A tyrosine stood out among the leucines and lysines of a mostly helical site on the target, bacterial DNA-3-methyladenine glycosylase II, a DNA repair enzyme. Against this site sat a 73-residue minibinder. All structures and binding changes described here were predicted by computation, not observed.

Target sequence: MSKQQANISLSKIFKNHKSKEAILYLVSKDKDLLNLFIENSDFGEYKREKNFKGLLQLIIEQQLSVASANAIYRKLLKKTLSISPESILNLNHASLKECGLSRQKISYISGLAKNCINKDINFNKINKLSDDDLITEITKIKGIGPWTAQCYMLACLKRGDIWPVADLGLMEAVKRIKKLKKRPTEIEMEKISQKWRPYRSTVANVLWASYD

Starting binder: MDTSGYTPAQVLVIERIADALSGFPELYRLFEEDVAGADREEFAAMLDRFNAPDLRRMSPEERERYRRRLGER

Predicted complex (target, then binder):
Amino acid sequence: MSKQQANISLSKIFKNHKSKEAILYLVSKDKDLLNLFIENSDFGEYKREKNFKGLLQLIIEQQLSVASANAIYRKLLKKTLSISPESILNLNHASLKECGLSRQKISYISGLAKNCINKDINFNKINKLSDDDLITEITKIKGIGPWTAQCYMLACLKRGDIWPVADLGLMEAVKRIKKLKKRPTEIEMEKISQKWRPYRSTVANVLWASYD
Amino acid sequence: MDTSGYTPAQVLVIERIADALSGFPELYRLFEEDVAGADREEFAAMLDRFNAPDLRRMSPEERERYRRRLGER
């Protein structure tokens, strides 16, 4: 990227980017991040609903490409026209399988829908929990591990300091920007991230943008 | 860079950011505009957030000492 193009890109950050405060903080703590932000100045945030629908989409996305997950989601919308706990439970297993959902994911999304209808899950309450309490509560749901919970907090709730330590894409991106010889372990990812607190979600978003 | 009217703690943050931008003169100038700009009160509040201690990392004793010093201002 040319020096002129770099200046234009960061001008957007100074004038228009909703992450401006996070970016200024992060470059004050880690100069290695400056070029990352310059090269990916148009990085965005993934937008998801902070409810059943958003969590269902993340379950679909587990271990799939974005394209494959989107294809499944579009087929599901054709079957029901709207995504709610009630609408999912009105679909039979064969209909869900026709969308491309695995048996495991059908079990997960049906179980999630039942928990919502039975009021075992109250998104209005859990969405207000601290980061630590929220990850503890949401991982009690069958099919939701730490990675899915962290993605919910980052993408659905827009929490500012989420660091998915086990995300392979983030591990590869950190290896690249820090010029490491090997992919960092989860422990190393946690240690590297400490100086980025409380803005680790901004780092995750820009790192994800950078490896495309 | 004219830091008149900022506290010493705020100036330290300004200087760290300015150092990070030093290789990019046009970005340095844009930051200079923020430092001197019309949104100064909001900008200063942001700088104060950068210096605030992370209370969740403090022991109960450290948090109590911090609160006492804050109340003595």
């Amino acid at each position: 990227m040319s020096k002129q193009q770099a200046n234009i890109s960061l001008s957007k950050i100074f004038k228009n980017h909703k992450s401006k405060e996070a970016i200024l903080y992060l470059v004050s703590k880690d100069k290695d991040l400056l070029n990352l932000f310059i090269e990916n100045s148009d990085f965005g945030e993934y937008k998801r609903e902070k409810n059943f629908k958003g969590l269902l989409q993340l379950i679909i996305e587990q271990q799939l490409s974005v394209a494959s997950a989107n294809a499944i989601y579009r087929k599901l919308l054709k079957k029901t026209l709207s995504i709610s706990p009630e609408s999912i439970l009105n679909l039979n297993h064969a209909s869900l399988k026709e969308c491309g959902l695995s048996r495991q994911k059908i079990s997960y999304i049906s179980g999630l829908a039942k928990n919502c209808i039975n009021k075992d899950i109250n998104f209005n309450k859990i969405n207000k929990l601290s980061d630590d309490d929220l990850i503890t509560e949401i991982t009690k749901i069958k099919g939701i591990g730490p990675w899915t919970a962290q993605c919910y907090m980052l993408a659905c709730l827009k929490r500012g300091d989420i660091w998915p330590v086990a995300d392979l894409g983030l591990m590869e991106a950190v290896k690249r920007i820090k010029k490491l010889k090997k992919r960092p372990t989860e422990i190393e990812m946690e240690k590297i991230s400490q100086k980025w607190r409380p803005y680790r979600s901004t780092v995750a978003n820009v790192l994800w943008a950078s490896y495309d | 860079m004219d830091t008149s009217g900022y506290t010493p703690a705020q100036v330290l943050v300004i200087e760290r950011i300015a150092d990070a931008l030093s290789g990019f003169p046009e970005l340095y100038r844009l930051f200079e505009e923020d430092v001197a700009g019309a949104d100064r009160e909001e900008f200063a509040a942001m700088l104060d957030r950068f210096n605030a201690p992370d209370l969740r990392r403090m022991s109960p004793e450290e948090r109590e000492r911090y609160r006492r010093r804050l109340g003595e201002r």

In the starting model, binder I17, M46 and F50 gathered around target L24, with F50 also against target Y25. Binder L21, F24 and L27 covered target L10, L34 and I38. Binder D19, D34 and R49 formed salt bridges with target K31, K20 and E21, respectively.

## Design 1: D34→E

For D34→E, in binder helix 2, the predicted binding verdict was neutral. The longer glutamate kept the salt bridge to target K20, and binder R16 gained a hydrogen bond to the backbone of target S28. Either acid seemed to suit the flexible lysine, and the starting design stayed.

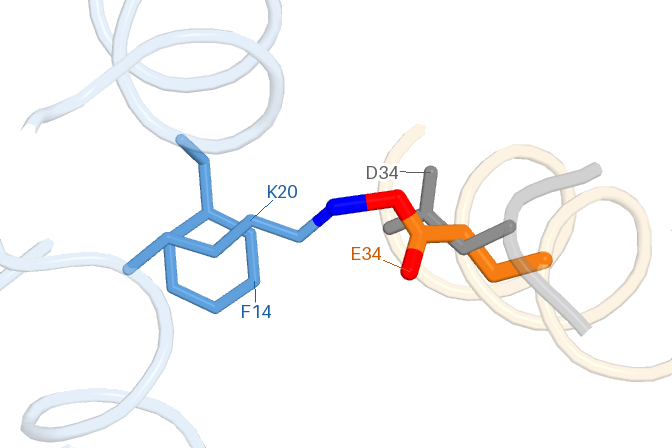
D34→E near target F14 and K20, with the old side chain gray, the new one orange and target residues blue. Each close-up shows one of several predicted models, with close polar atoms joined by dashes; a bond that most other predictions lack is treated as absent in the text.

## Design 2: D34→Q

With D34→Q, expected binding was far weaker than the starting design's, and the model could not place the binder reliably. Glutamine is about the size of glutamate but uncharged, so the negative charge facing target K20 was probably what mattered. D34 was retained.

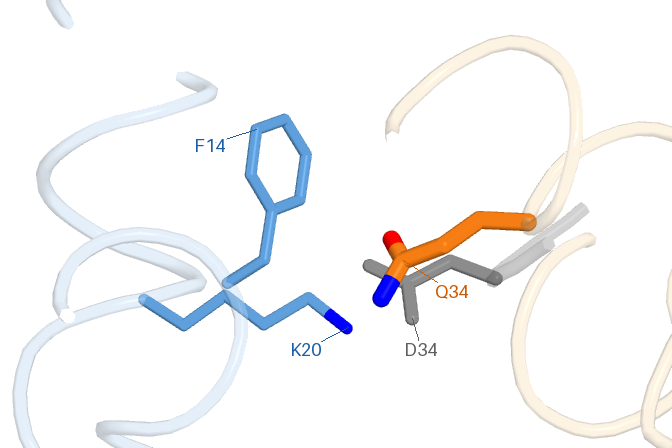
D34→Q near target F14 and K20.

## Design 3: R57→M

Following R57→M, in binder helix 3, the modelled complex showed essentially unchanged binding. Neither side chain held a lasting contact with the target, which may explain why removing the charge mattered little. The substitution was not kept.

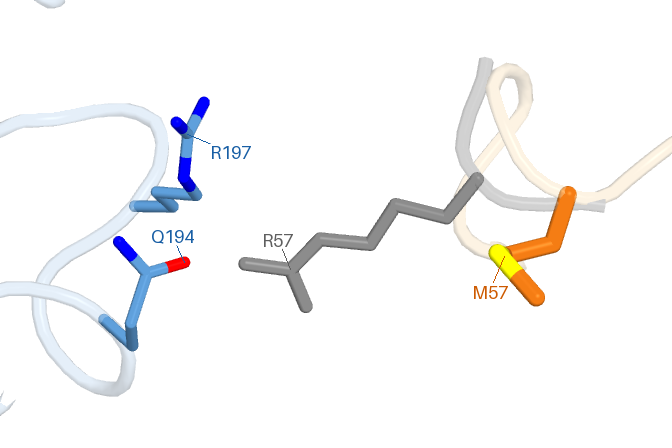
R57→M with target Q194 and R197.

## Design 4: R57→Q

After R57→Q, predicted affinity was about the same. Glutamine only grazed target Q194, apparently too lightly to help, and R57 stayed.

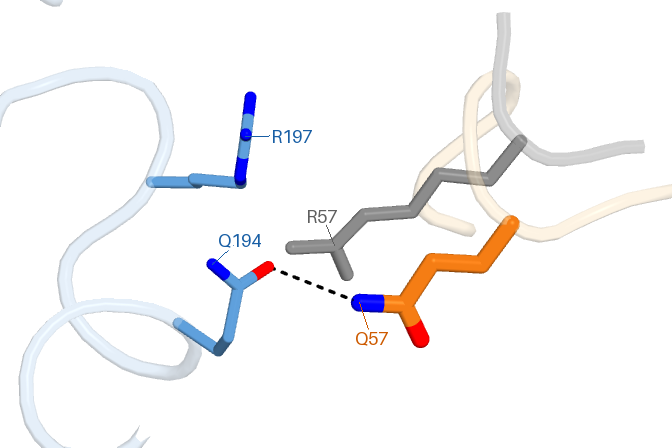
R57→Q with target Q194 and R197.

## Design 5: A20→V

The computed affinity conferred by A20→V, in binder helix 1, exceeded that of the starting design. Alanine had only brushed target V27, K31 and L34, whereas valine packed against them. Its extra methyl groups probably filled space between the nonpolar side chains and the lysine's hydrocarbon stem. This became the best design so far.

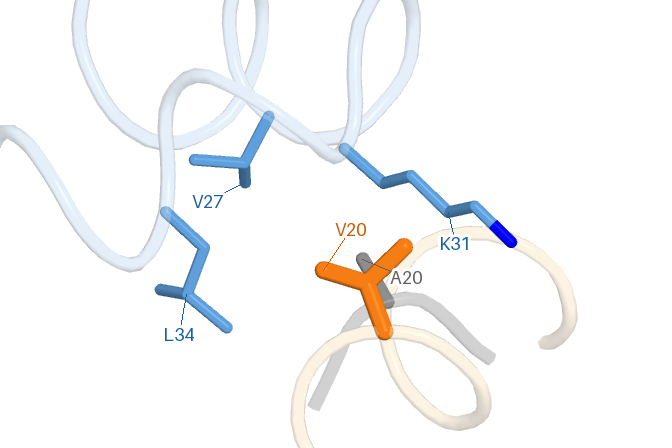
A20→V among target V27, K31 and L34.

## Design 6: I17→T and F50→N

In silico, I17→T with F50→N lowered affinity sharply and left no dependable pose. Binder I17 had rested on target L24 and S28, and binder F50 on target E21, L24 and Y25. Smaller, polar replacements plausibly stripped the cover from that leucine, though their effects could not be separated. Both were dropped.

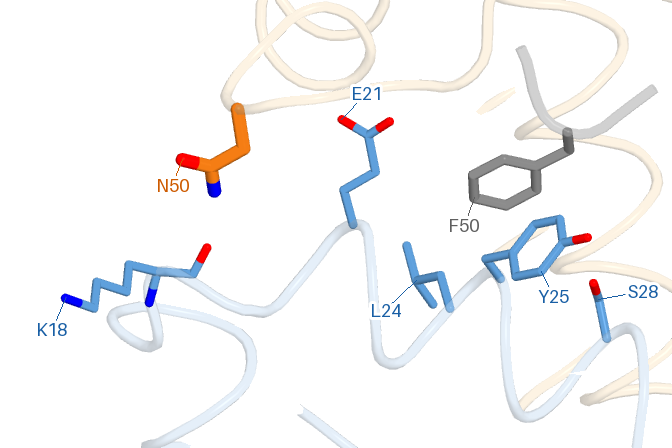
F50→N overlaid on the earlier pose, near target E21, L24, Y25 and S28.

## Design 7: M46→F and R49→G

For M46→F with R49→G, both in binder helix 3, the predicted verdict was strongly unfavorable, and the binder's placement was uncertain. M46 had packed against target E21 and L24, while R49 paired with the charge of target E21. Glycine cannot form that salt bridge and tends to loosen helices, and a rigid ring may fit poorly where methionine bends. Either could have been responsible, and neither was kept.

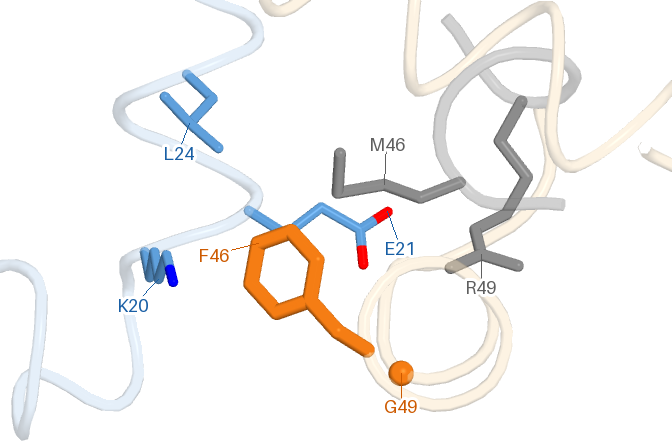
M46→F and R49→G overlaid on the earlier pose, near target K20, E21 and L24.

## Design 8: F50→Y and R63→Y

With F50→Y and R63→Y, expected binding was far weaker than for the best design so far, and no trustworthy complex emerged. Binder F50 had lain against target E21, L24 and Y25, while R63, in binder helix 4, had no stable contact. That made the added hydroxyl at position 50 the likelier suspect, without proving it. The pair was discarded.

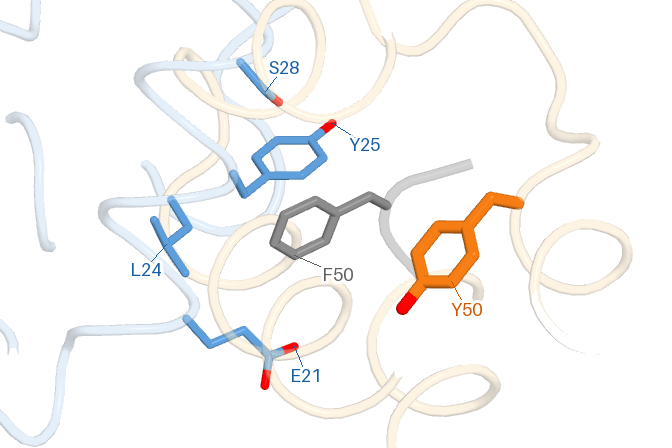
F50→Y overlaid on the earlier pose, near target E21, L24, Y25 and S28.

## Design 9: I17→L and F31→I

Following I17→L and F31→I, the prediction showed severely impaired binding, with no settled pose. Both original residues, in binder helices 1 and 2, had contacted target L24. Their replacements were also hydrophobic, suggesting that shape mattered here, though the blame could not be divided. Neither was carried forward.

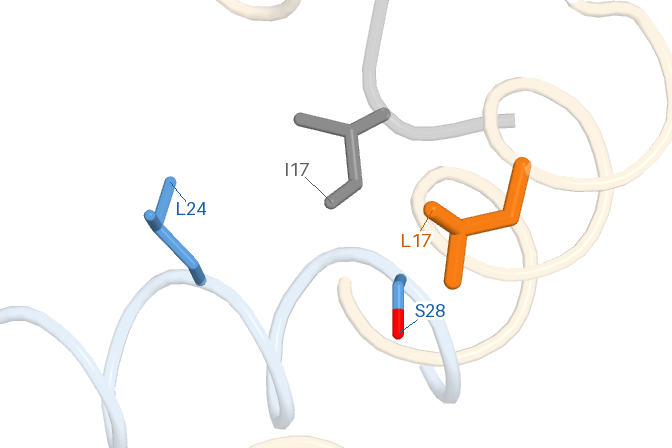
I17→L overlaid on the earlier pose, near target L24 and S28.

## Design 10: R16→F and R49→Y

After R16→F and R49→Y, predicted affinity was much lower, and the binder could not be positioned with confidence. Binder R16 had packed on target S28, close to the like charge of target K29. Any relief from removing that repulsion may have been outweighed by poorly fitting rings or by losing the bridge from binder R49 to target E21. Both arginines stayed.

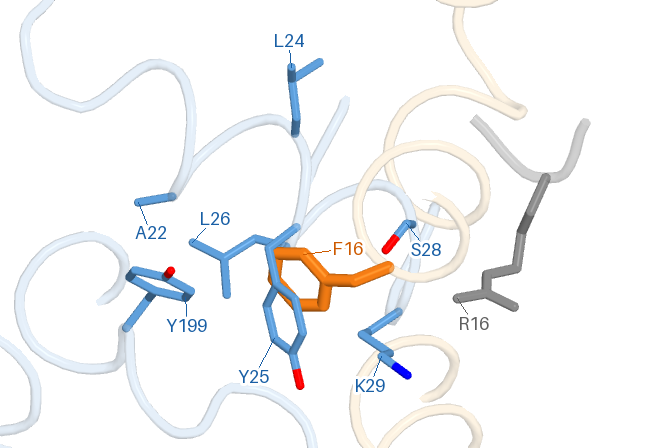
R16→F overlaid on the earlier pose, near target Y25, S28, K29 and Y199.

## Design 11: F31→I

The computed affinity conferred by F31→I alone trailed that of the best design so far. Isoleucine still reached target L24, but binder I17 lost target S28 and binder L21 lost target L34, while binder F24 picked up target A6. The larger ring may have braced helix 1 against the target, and F31 was retained.

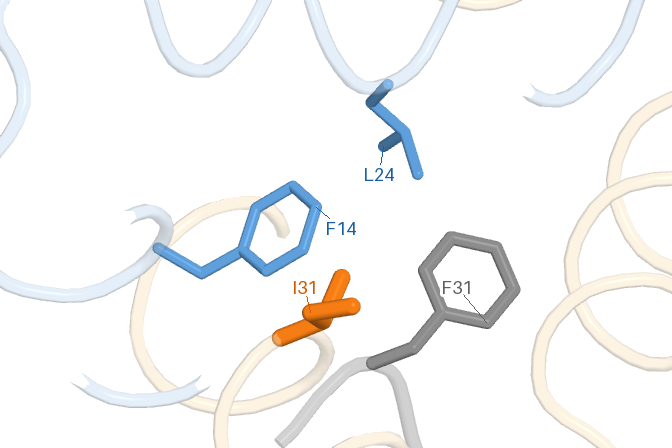
F31→I near target F14 and L24.

## Design 12: R16→Q and L21→N

In silico, R16→Q with L21→N reduced affinity greatly and gave no credible pose. These helix 1 residues had lain against target S28 and L34, respectively. A polar asparagine is a poor partner for leucine, but the loss of arginine could also have contributed. Both substitutions were set aside.

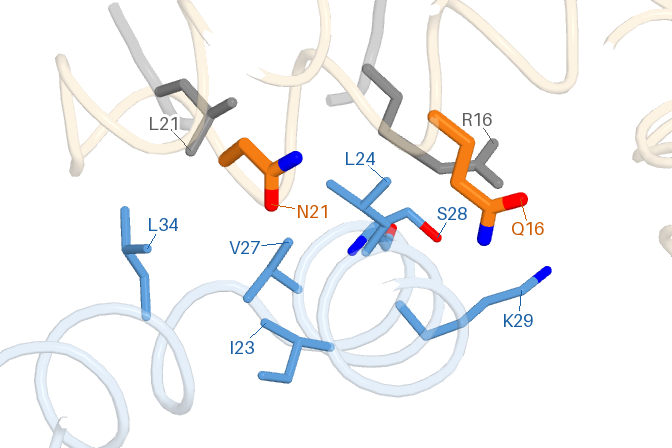
R16→Q and L21→N overlaid on the earlier pose, near target V27, S28, K29 and L34.

## Design 13: F50→Y

For F50→Y alone, the predicted verdict was strongly unfavorable. Tyrosine preserved the packing on target E21, L24 and Y25 and added hydrogen bonds to the backbone of target E21 and Y25, so the contacts did not explain the loss. This substitution could by itself have accounted for design 8, and it was not adopted here.

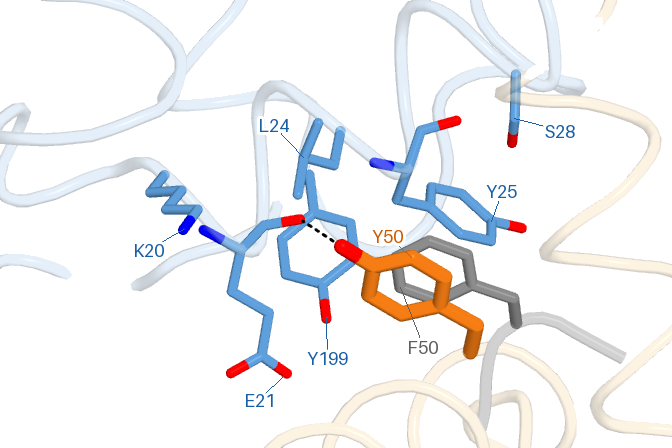
F50→Y near target E21, L24, Y25 and S28.

## Design 14: R67→K

With R67→K, in binder helix 4, expected binding was on par with the best design so far. The charge was conserved and neither residue engaged the target, so R67 stayed.

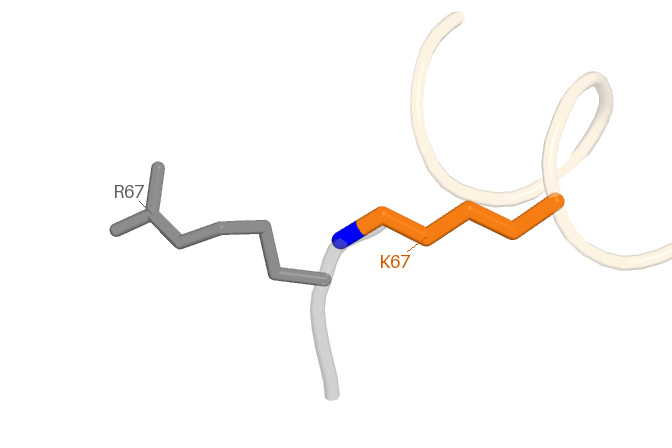
R67→K with the old binder overlaid on the new pose and no target residue close enough to draw.

## Design 15: F50→Y and P53→A

Following F50→Y and P53→A, the modelled complex showed improved binding. Binder Y50 packed on target E21, L24 and Y25 and hydrogen-bonded to the backbone of target E21. Proline had made no lasting contact, but alanine settled against target Y25 and P198. Binder D54 gained a hydrogen bond to target Y25 and a salt bridge to target K29, and binder R16 gained a hydrogen bond to target S28. In exchange, binder I17 left target L24 and S28, and binder V20 left target L34.

Only P53→A separated this design from design 13, so it turned a costly tyrosine into part of a favorable pair. Removing proline, which constrains the backbone, may have let helix 3 seat differently. Alanine was never tried without the tyrosine. Both were carried forward with V20 in the new best design so far.

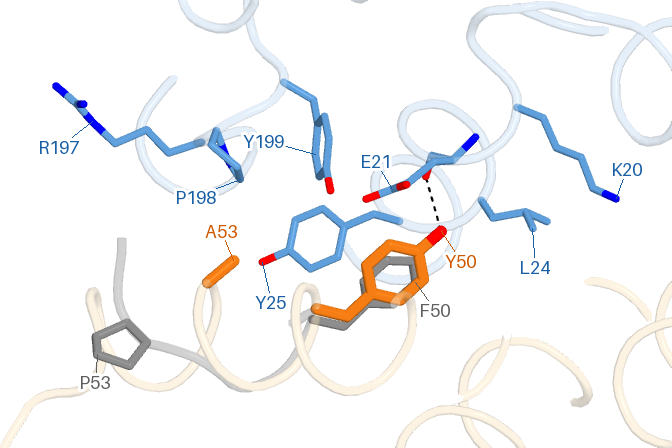
F50→Y and P53→A near target E21, L24, Y25 and P198.

## Design 16: R67→K

After R67→K on this new background, predicted affinity was again about the same. Position 67 remained clear of the target, and a new contact between binder F24 and target A6 brought no evident benefit. The substitution was not kept.

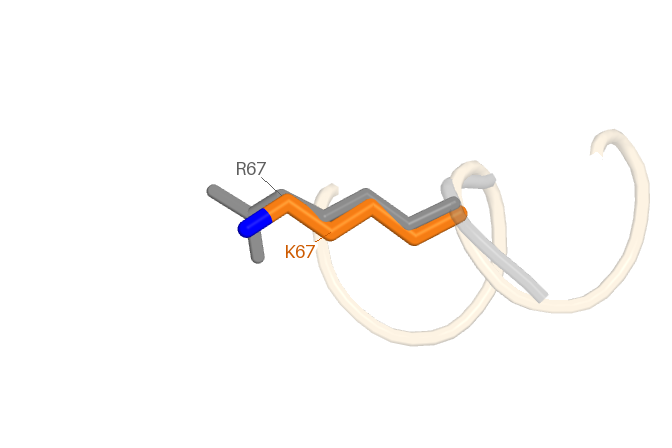
R67→K, with no target residue close enough to draw.

## Design 17: R16→K

The computed affinity conferred by R16→K fell short of the best design so far. Lysine still packed on target S28 and sat near the like charge of target K29, but the hydrogen bond to that serine disappeared. Added packing of binder L30 and F31 on target F14 did not compensate. Arginine's longer reach and hydrogen-bonding head probably mattered more than charge, and it stayed.

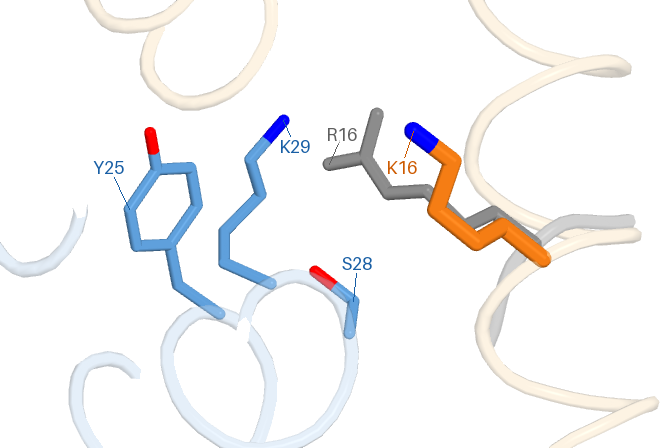
R16→K near target Y25, S28 and K29.

## Design 18: S59→T

In silico, S59→T left affinity essentially unaltered. Neither residue at this binder loop position made steady contact with the target, and serine was retained.

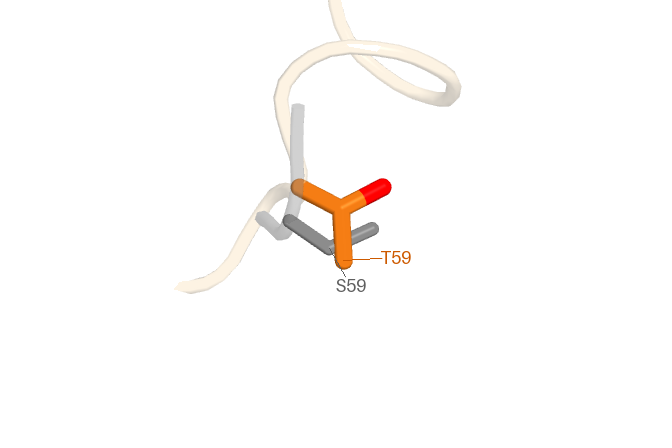
S59→T, with no target residue close enough to draw.

## The final design and the target's preferences

Design 15, carrying A20→V, F50→Y and P53→A, was the best overall. It had a confidently modelled interface and was predicted to bind far better than the starting binder.

Final binder: MDTSGYTPAQVLVIERIADVLSGFPELYRLFEEDVAGADREEFAAMLDRYNAADLRRMSPEERERYRRRLGER

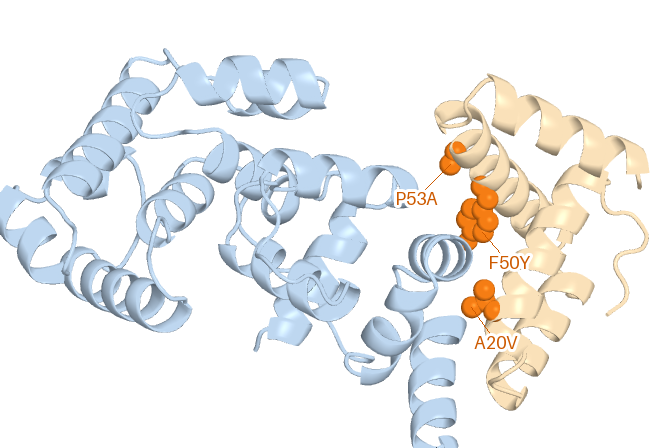
The final complex, with the target pale blue, the binder pale orange and side chains that differ from the start as orange spheres.

The predictions favored a hydrophobic binder face, with V20 on target V27 and with L21, F24, L27 and L30 across target L10, S11, F14, L34 and I38. Valine was preferred to alanine at binder position 20, and phenylalanine to isoleucine at 31. Around target E21, L24 and Y25, the favored arrangement was binder M46 and an aromatic ring at 50, with tyrosine succeeding only alongside A53.

Among polar contacts, the predictions favored an acid at binder position 34 for target K20 and arginine at 16 for target S28. The final model also paired binder R49 with target E21 and binder D54 with target Y25 and K29, though neither was tested alone. Binder R57, replaceable earlier, now hydrogen-bonded to target Y25 and the backbone of target Q194 and R197, so its earlier tolerance might no longer hold.

Conservative substitutions at binder positions 59 and 67 made little predicted difference. The predictions argued against neutralizing position 34, replacing R16 with lysine and introducing Y50 while P53 remained. On the evidence of paired substitutions only, they also disfavored removing R49 or putting small polar residues at binder positions 17, 21 and 50.